Engineer: A phenylalanine on a helix of the target lies against a tryptophan of our starting nanobody. The target is an ABC transporter-like protein from Paenibacillus larvae.

Its sequence is: MGSRIKIFGYVADNPFLYESLTGYEYITFLSQLWEVSYPEEIVSDLLERFQIKEVYDKRITDYSFGMKKKLAIIGALVHQPKCLILDEPLNGLDPTSAFTAKLFLKEYVNQGNTVFFSTHTLEIAQKLCHRVALLKDGCIYNCDTVENLTQNQSIDLESYYMDVTQSYK

The nanobody starts as: QVQLQESGGGLVQAGGSLRLSCAASGSLLSGYTTGWYRQAPGKQRELVAVIIGTDPEYADSVKGRFTISRDNAKNTVYLQMDSLRPEDTAVYYCNALRWKNGYKSYWGQGTQVTVSS

A model of the two together, with the target as the first chain:
Amino acid sequence: MGSRIKIFGYVADNPFLYESLTGYEYITFLSQLWEVSYPEEIVSDLLERFQIKEVYDKRITDYSFGMKKKLAIIGALVHQPKCLILDEPLNGLDPTSAFTAKLFLKEYVNQGNTVFFSTHTLEIAQKLCHRVALLKDGCIYNCDTVENLTQNQSIDLESYYMDVTQSYK
Amino acid sequence: QVQLQESGGGLVQAGGSLRLSCAASGSLLSGYTTGWYRQAPGKQRELVAVIIGTDPEYADSVKGRFTISRDNAKNTVYLQMDSLRPEDTAVYYCNALRWKNGYKSYWGQGTQVTVSS
């Protein structure tokens, strides 16, 4: 019986991984949990692209924060979801890792999948998102396309946010 | 099923240019994310350039020197490589990938590019 949870993959800002496992053991565990065959093609390609293939057989406790995030992304894809939910996906990544993750998200969406993510950095939202929900004090101020909010790139998203959230007499 | 065939590699002196071609058969490249990767001796395979939808993206090491393009009528992806340096020496691989209806990734055999100083 299919499960609606199978259409989602989730990655937290600080992902929880079983750090005593190797990367391989962790991905194998997730495959078993989702009751899917180990997805050799996607895992092999993403290990190469994320440049963590050489550490895959090492214990996760020895991974950098960026390596852990990249492995968590691979883990969230083991069951090939149609929607990724990501909490601060670029936070704490070095520029090379952030670039790689950015390209991955663009490719994933371009192929008909969906990404829903949070960020504190409005520049990132403007560069990556089609639609943005702007939050202040726990409330949604606005939810619209980046194109509409930036007036077709006439202003940046940060300028828009500052303008609409500041008081005028 | 997509079959990819690279051509255009060879030996060139530093500062020179090469144009790589990747002809596809079996399916139209317009439905795929297509790109070029390279692998130098003793190094991991790395991205050189990719077209996502209609948007090209480049590795920092090749920005301004390399240009990726796709000719949908010829079902072919190109990599124009200008101002070549010895560190560009590698086997260059064409890639086409698709996420829809399951992840699929296709690779060519690779073409050698050697840049002599």
């Amino acid at each position: 019986m299919g499960s609606r949870i199978k259409i989602f993959g989730y990655v937290a800002d600080n992902p929880f991984l079983y750090e005593s496992l190797t990367g391989y053991e962790y991905i194998t565990f997730l495959s078993q949990l989702w009751e899917v065959s180990y997805p050799e093609e996607i895992v092999s390609d993403l290990l190469e692209r994320f440049q963590i293939k050489e550490v895959y057989d090492k214990r996760i406790t020895d991974y950098s924060f960026g390596m852990k995030k990249k492995l968590a992304i691979i883990g969230a894809l083991v069951h090939q979801p149609k929607c990724l939910i990501l909490d601060e996906p670029l936070n704490g990544l070095d520029p090379t890792s952030a670039f790689t993750a950015k390209l991955f998200l663009k490719e994933y969406v371009n192929q008909g999948n969906t990404v829903f993510f949070s960020t504190h950095t409005l520049e990132i939202a403007q560069k990556l998102c089609h639609r943005v929900a702007l939050l202040k004090d726990g409330c949604i101020y606005n939810c619209d396309t980046v194109e509409n909010l930036t007036q077709n790139q006439s202003i940046d998203l940060e300028s828009y946010y500052m303008d609409v959230t500041q008081s005028y007499k | 099923q997509v079959q990819l065939q690279e051509s255009g590699g060879g030996l060139v002196q530093a500062g020179g240019s090469l144009r790589l071609s990747c002809a596809a058969s079996g399916s139209l490249l317009s439905g795929y994310t297509t790109g070029w990767y390279r692998q130098a001796p003793g190094k991991q395979r790395e991205l050189v350039a990719v077209i996502i939808g209609t948007d090209p993206e480049y590795a920092d090491s090749v920005k301004g020197r390399f240009t990726i393009s796709r000719d949908n009528a010829k079902n072919t992806v190109y990599l124009q490589m200008d101002s070549l340096r010895p560190e560009d020496t590698a086997v260059y691989y064409c890639n086409a990938l698709r996420w829809k209806n399951g992840y699929k990734s296709y690779w060519g055999q690779g073409t050698q590019v050697t840049v002599s100083s």

How do they meet?

Analyst: Every structure and outcome here is computed, and none comes from a binding measurement. Numbering runs sequentially along each chain, with no antibody scheme. That tryptophan, Trp99 in CDR3, nestles among target Ile42, Leu77, Phe104, Tyr108 and Gln111. Binder Tyr103 and Ser105 reach target Glu41 and Asp45, while CDR2 lies along the target helix from Leu103 to Asn110. This design is our first baseline.

Engineer: What happens with Gly53 to Leu, in the binder's CDR2?

Analyst: Predicted affinity falls. The glycine backbone hydrogen-bonds to target Asn110, whereas leucine only rests against it. New hydrogen bonds from the framework to target Arg49 and Gln51 apparently do not compensate, and glycine stays.

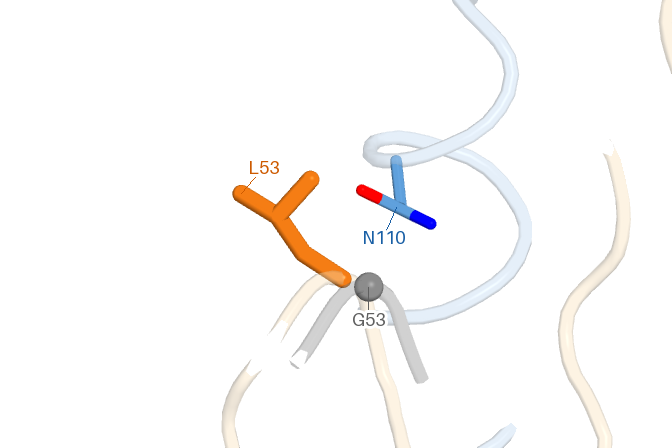
Gly53 to Leu beside target Asn110, with the old residue in gray, the new side chain in orange and the target in blue. Each close-up shows one of several predicted models, with close polar atoms joined by dashes; some don't hold up in repeat predictions, and the text doesn't count them.

Engineer: And Leu97 to Val, in CDR3?

Analyst: This variant is predicted to bind better and becomes the baseline. Leucine only grazes target Arg49, Glu107 and Gln111, while valine settles against Glu107. Binder Ile52 leaves that glutamate, but hydrogen bonds appear from binder Trp99 to target Glu107 and from binder Tyr103 to target Arg49. The shorter side chain may let the loop seat more closely.

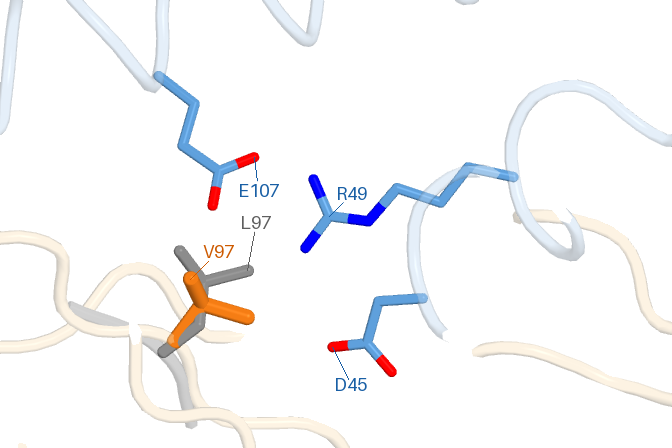
Leu97 to Val, with target Asp45, Arg49 and Glu107.

Engineer: What about Ile52 to Val, in CDR2?

Analyst: The modelled interaction gets weaker. Isoleucine lies against target Leu103, Lys106 and Asn110. Valine, a carbon shorter, trades Leu103 for Glu107, giving up a hydrophobic partner. Binder Val50 picks up that leucine, but binder Val97 and Trp99 lose their hold on target Glu107. Isoleucine stays.

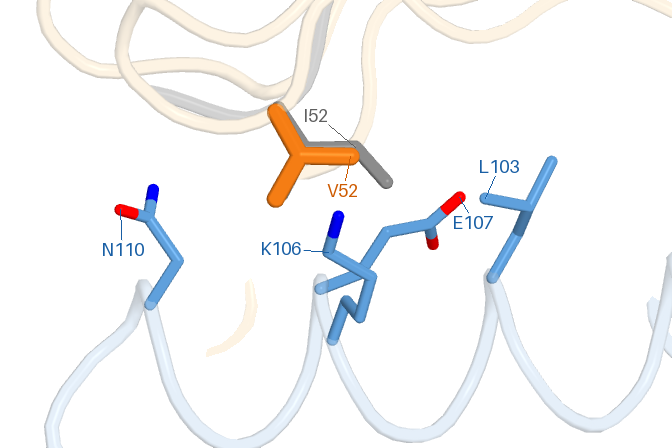
Ile52 to Val, with target Leu103, Lys106, Glu107 and Asn110.

Engineer: How does Tyr103 to Asn fare, in CDR3?

Analyst: Predicted affinity is far lower. Tyrosine lies across target Glu41, Ile42 and Asp45, and hydrogen-bonds to Asp45, Arg49 and, through its backbone, Gln80. The variant cannot be placed reliably, so it is only an inference that asparagine is too short to cover this patch.

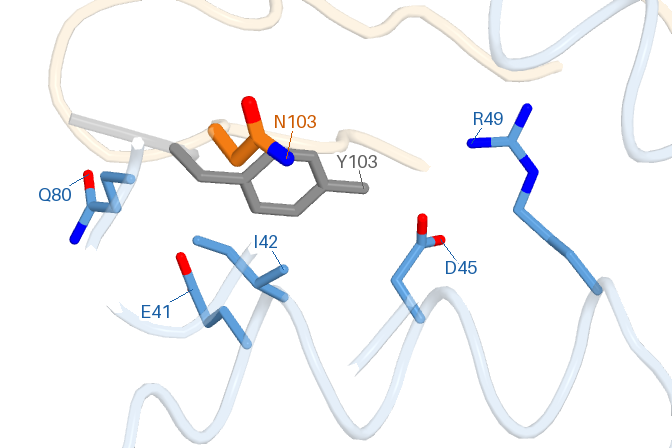
Tyr103 to Asn, with target Glu41, Ile42, Asp45, Arg49 and Gln80.

Engineer: And Tyr103 to Val?

Analyst: It is predicted to destabilize the complex greatly. Valine keeps only the contact with target Ile42, and binder Ser105 loses its backbone bond to target Glu41. A small nonpolar group can meet the isoleucine but offers nothing to the surrounding charges. Tyrosine remains.

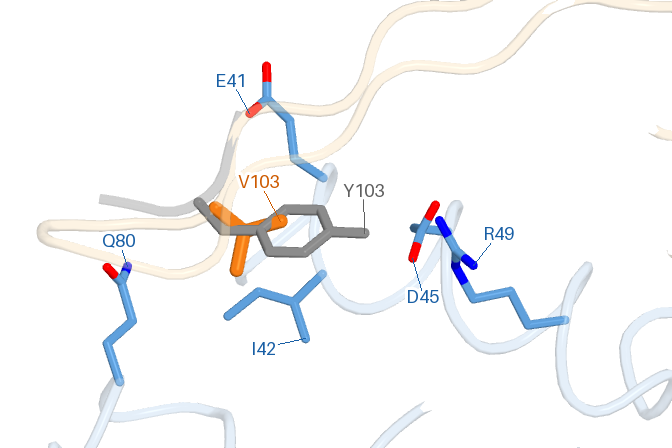
Tyr103 to Val, with target Glu41, Ile42, Asp45, Arg49 and Gln80.

Engineer: What if CDR3 takes Trp99 to Tyr and Tyr103 to His together?

Analyst: Predicted affinity falls sharply. The new Tyr99 adds hydrogen bonds to target Asp45 and Arg49, but no longer reaches Leu77 or Tyr108 as the larger tryptophan does. His103 bonds to the backbone of target Ile42 instead of to Asp45, Arg49 and Gln80. Either substitution could be responsible, and neither is kept.

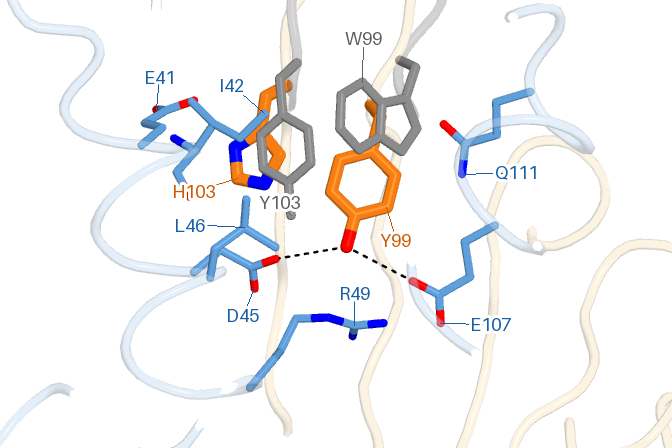
Trp99 to Tyr and Tyr103 to His, with target residues including Ile42, Asp45, Arg49 and Glu107.

Engineer: How about Val97 to His with Lys104 to Arg, both in CDR3?

Analyst: The pair is predicted to bind worse, so the baseline holds. Histidine replaces valine's snug contact with target Glu107 by a hydrogen bond, while lysine and arginine alike only brush target Glu41. Taking a polar ring out of water may cost more than the bond returns, though the substitutions are not separated.

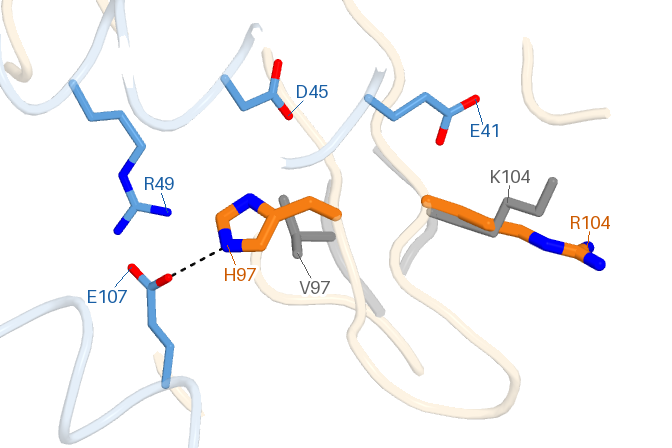
Val97 to His and Lys104 to Arg, with target Glu41, Asp45, Arg49 and Glu107.

Engineer: Back in CDR2, what does Ile52 to Met do?

Analyst: The modelled interaction gets much weaker. Methionine touches target Lys106 and Glu107 but misses Leu103 and Asn110, and binder Trp99 loses its bond to Glu107. Hydrophobic character alone seems insufficient here, and isoleucine's branched shape probably matters along with its length.

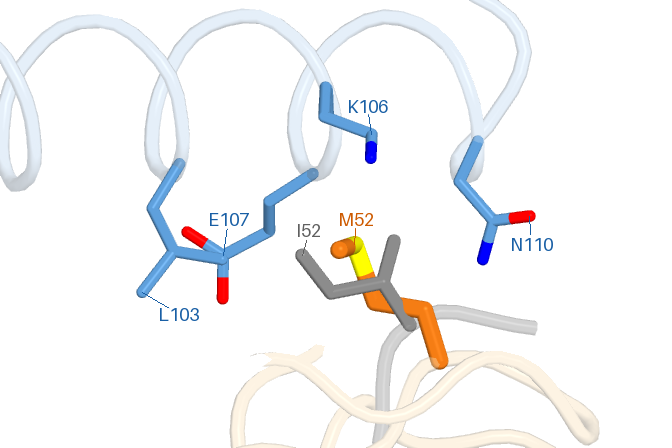
Ile52 to Met, with target Leu103, Lys106, Glu107 and Asn110.

Engineer: And Arg98 to Thr with Ser105 to Gly, in CDR3?

Analyst: Predicted affinity rises, and both substitutions join Val97 in the baseline. The contacts do not explain the gain. Either residue at 98 just skims target Gln111. Glycine keeps serine's backbone bond to target Glu41 but gives up its bond to Asp45, and binder Tyr103 loses contact with Glu41. The loop may adopt its shape more easily, but neither substitution can be credited alone.

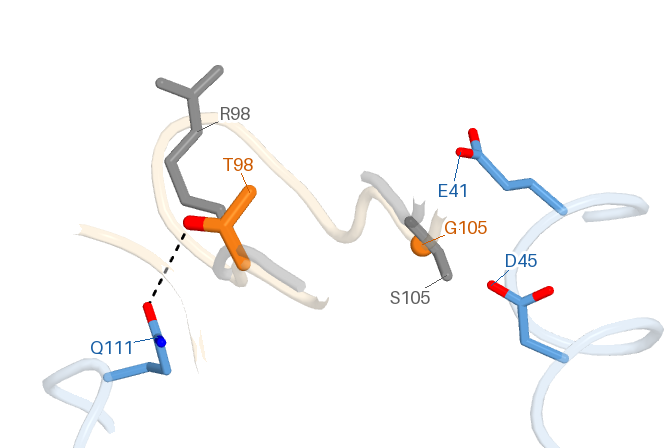
Arg98 to Thr and Ser105 to Gly, with target Glu41, Asp45 and Gln111.

Engineer: What comes of Ile52 to Ala?

Analyst: That variant is predicted to bind far worse. Its placement is too uncertain to describe contacts, but a methyl group presumably cannot span target Leu103, Lys106 and Asn110 as isoleucine does.

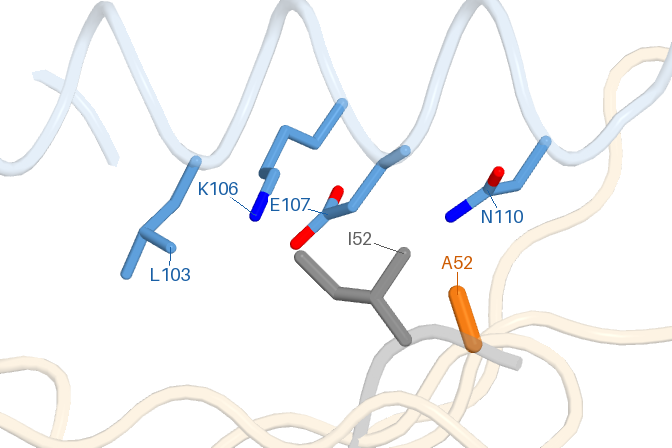
Ile52 to Ala, with target Leu103, Lys106, Glu107 and Asn110.

Engineer: And Ala59 to Val, further along CDR2?

Analyst: Predicted affinity is essentially unchanged, and alanine stays. Valine leans on target Phe99, which alanine scarcely reaches, but binder Leu47 loses its contact with the same ring. One hydrophobic contact appears simply to replace another.

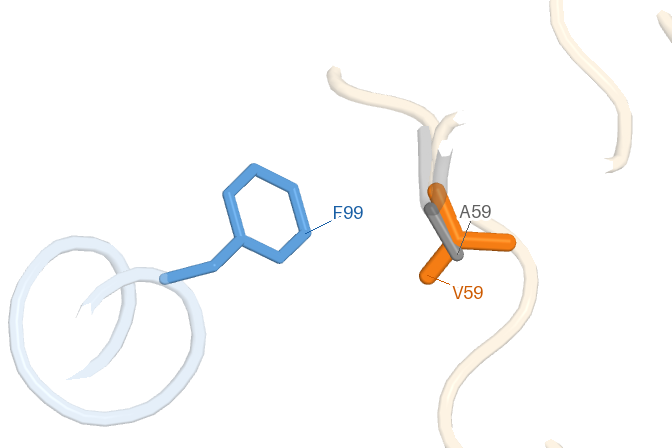
Ala59 to Val, with target Phe99.

Engineer: How does Gly53 to Tyr do?

Analyst: Predicted affinity is lower. Like leucine, tyrosine rests against target Asn110 without glycine's backbone hydrogen bond. An aliphatic and an aromatic side chain give the same result, which suggests that the bond relies on glycine's backbone freedom or small size.

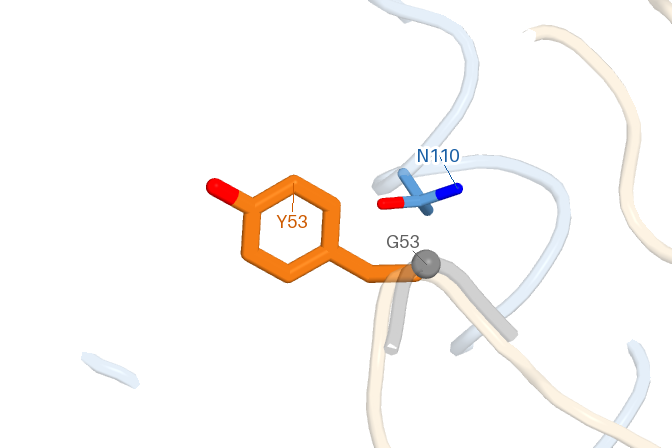
Gly53 to Tyr, with target Asn110.

Engineer: What about Thr98 to Asp, in CDR3?

Analyst: It is predicted to destabilize the complex severely. Both residues have only a glancing contact with target Gln111, and the losses lie elsewhere. Binder Ile52 leaves target Leu103, while binder Gly53 and Trp99 lose their bonds to target Asn110 and Glu107, respectively. An added negative charge near this acid-rich surface may shift the nanobody. Threonine stays.

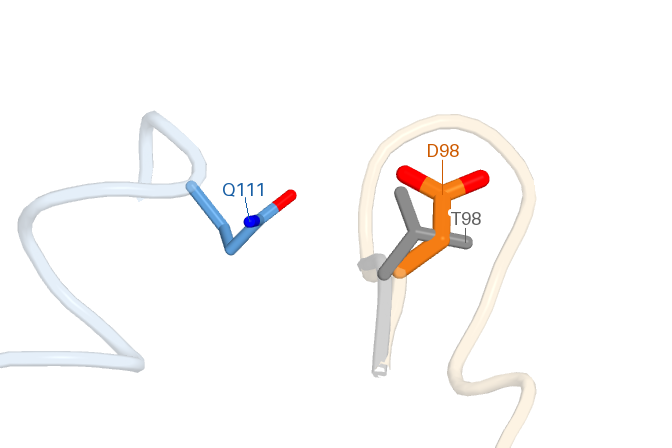
Thr98 to Asp, with target Gln111.

Engineer: Suppose Gly31 to Asp, in CDR1, comes with Ile52 to Pro?

Analyst: Predicted affinity falls steeply. Position 31 hardly meets target Gln111 either way. Proline makes a backbone bond to target Asn110 but abandons isoleucine's side-chain contacts. Binder Gly53, Trp99 and Tyr103 lose their respective bonds to target Asn110, Glu107 and Arg49. That fits the other replacements of Ile52, though the aspartate may contribute.

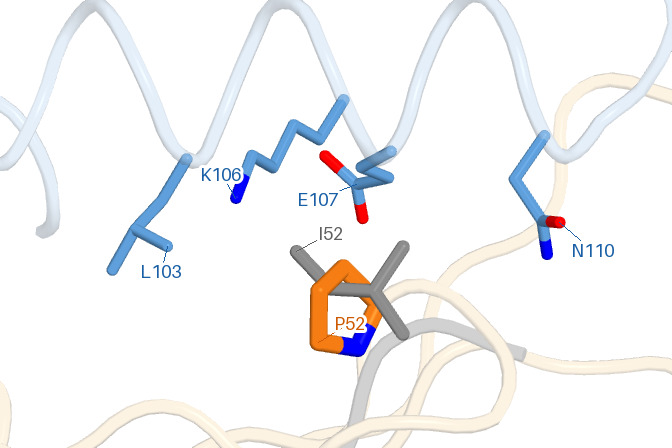
Ile52 to Pro, with target Leu103, Lys106, Glu107 and Asn110.

Engineer: And Gly53 to Leu combined with Tyr103 to His?

Analyst: The modelled interaction gets far weaker. Leucine again forfeits the bond to target Asn110. Histidine preserves much of tyrosine's role, including bonds to target Asp45 and Gln80, but misses Arg49. Binder Thr33 and Trp99 also lose their bonds to target Gln111, though Trp99 gains one to Asn113. Leucine alone costs less on an earlier baseline, so histidine probably adds to the loss.

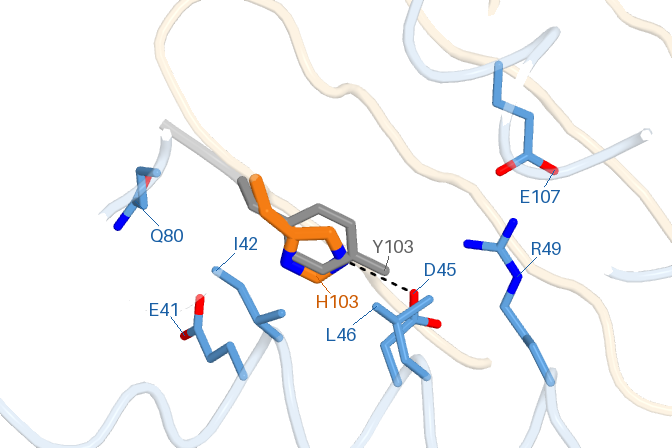
Tyr103 to His, with target residues including Ile42, Asp45, Arg49 and Gln80.

Engineer: What does Gly105 to Tyr do in CDR3?

Analyst: The variant is predicted to bind worse. The ring lies against target Glu41 and Asp45, but the backbone bond to Glu41, which serine and glycine both make, disappears. Binder Tyr37 also parts from target Arg49, and binder Thr33 loses its bond to target Gln111. The bulk may push neighbouring contacts apart, and glycine stays.

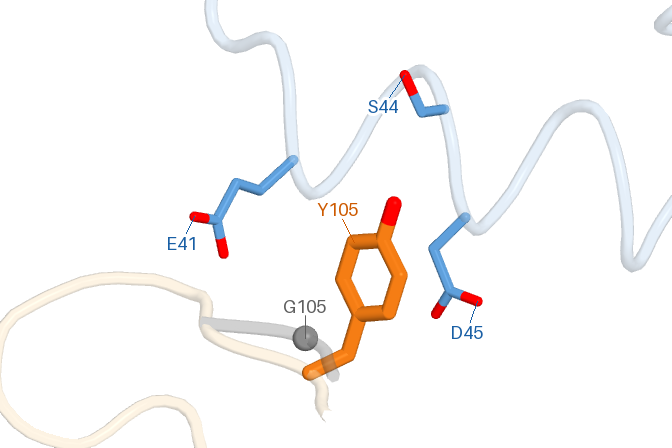
Gly105 to Tyr, with target Glu41, Ser44 and Asp45.

Engineer: How about Ile52 to Asn with Val97 to Tyr?

Analyst: Predicted affinity is much lower, and neither is kept. In the baseline, Ile52 meets target Leu103, Lys106 and Asn110, and Val97 meets target Glu107. No dependable arrangement emerges for the variant. Polarity at 52 and bulk at 97 are both plausible causes, but contacts cannot decide between them.

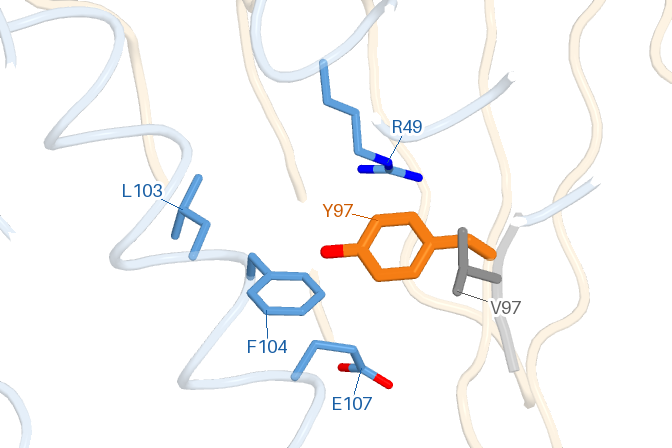
Val97 to Tyr, with target Arg49, Leu103, Phe104 and Glu107.

Engineer: Which design comes out best overall?

Analyst: The one carrying Leu97 to Val, Arg98 to Thr and Ser105 to Gly. It is predicted to bind better than the start, with moderate confidence in the modelled interface.

Its sequence is: QVQLQESGGGLVQAGGSLRLSCAASGSLLSGYTTGWYRQAPGKQRELVAVIIGTDPEYADSVKGRFTISRDNAKNTVYLQMDSLRPEDTAVYYCNAVTWKNGYKGYWGQGTQVTVSS

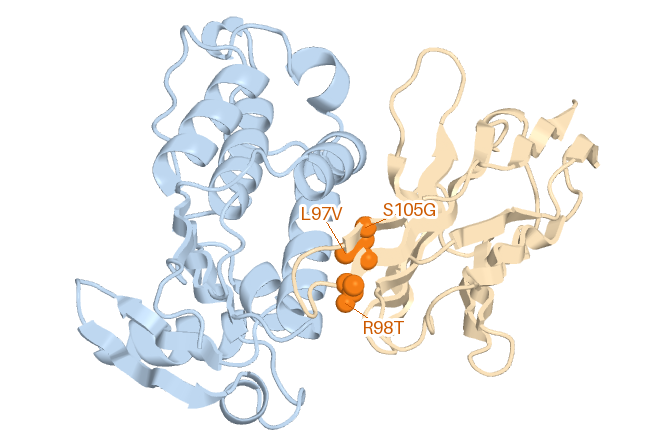
The final complex, with the target in pale blue, the binder in pale orange and the side chains that differ from the start as orange spheres.

Engineer: So what does this target want from a binder?

Analyst: The predictions favor large aromatic side chains at binder positions 99 and 103. Tyr103 covers target Ile42 while bonding to Asp45 and Arg49, and no replacement tried matches it. Trp99 occupies the hydrophobic patch around target Leu77, Phe104 and Tyr108, although its only replacement comes in a pair. In CDR2, they favor isoleucine at 52, reaching from target Leu103 to Asn110, and glycine at 53 for its backbone bond.

Around those anchors, the favored residues are compact and uncharged: valine at 97 and, as a pair, threonine at 98 and glycine at 105. The model also shows salt bridges from binder Glu57 to target Lys106 and from binder Arg45 to target Glu48, with framework Tyr37 and Trp107 against target Arg49, though no variant tests those binder positions.

The predictions argue against shortening or reshaping binder Ile52, shrinking Tyr103, adding bulk at 53, 97 or 105, and placing aspartate at 98. A new local contact tends not to help when it comes at the cost of hydrogen bonds the loops already make.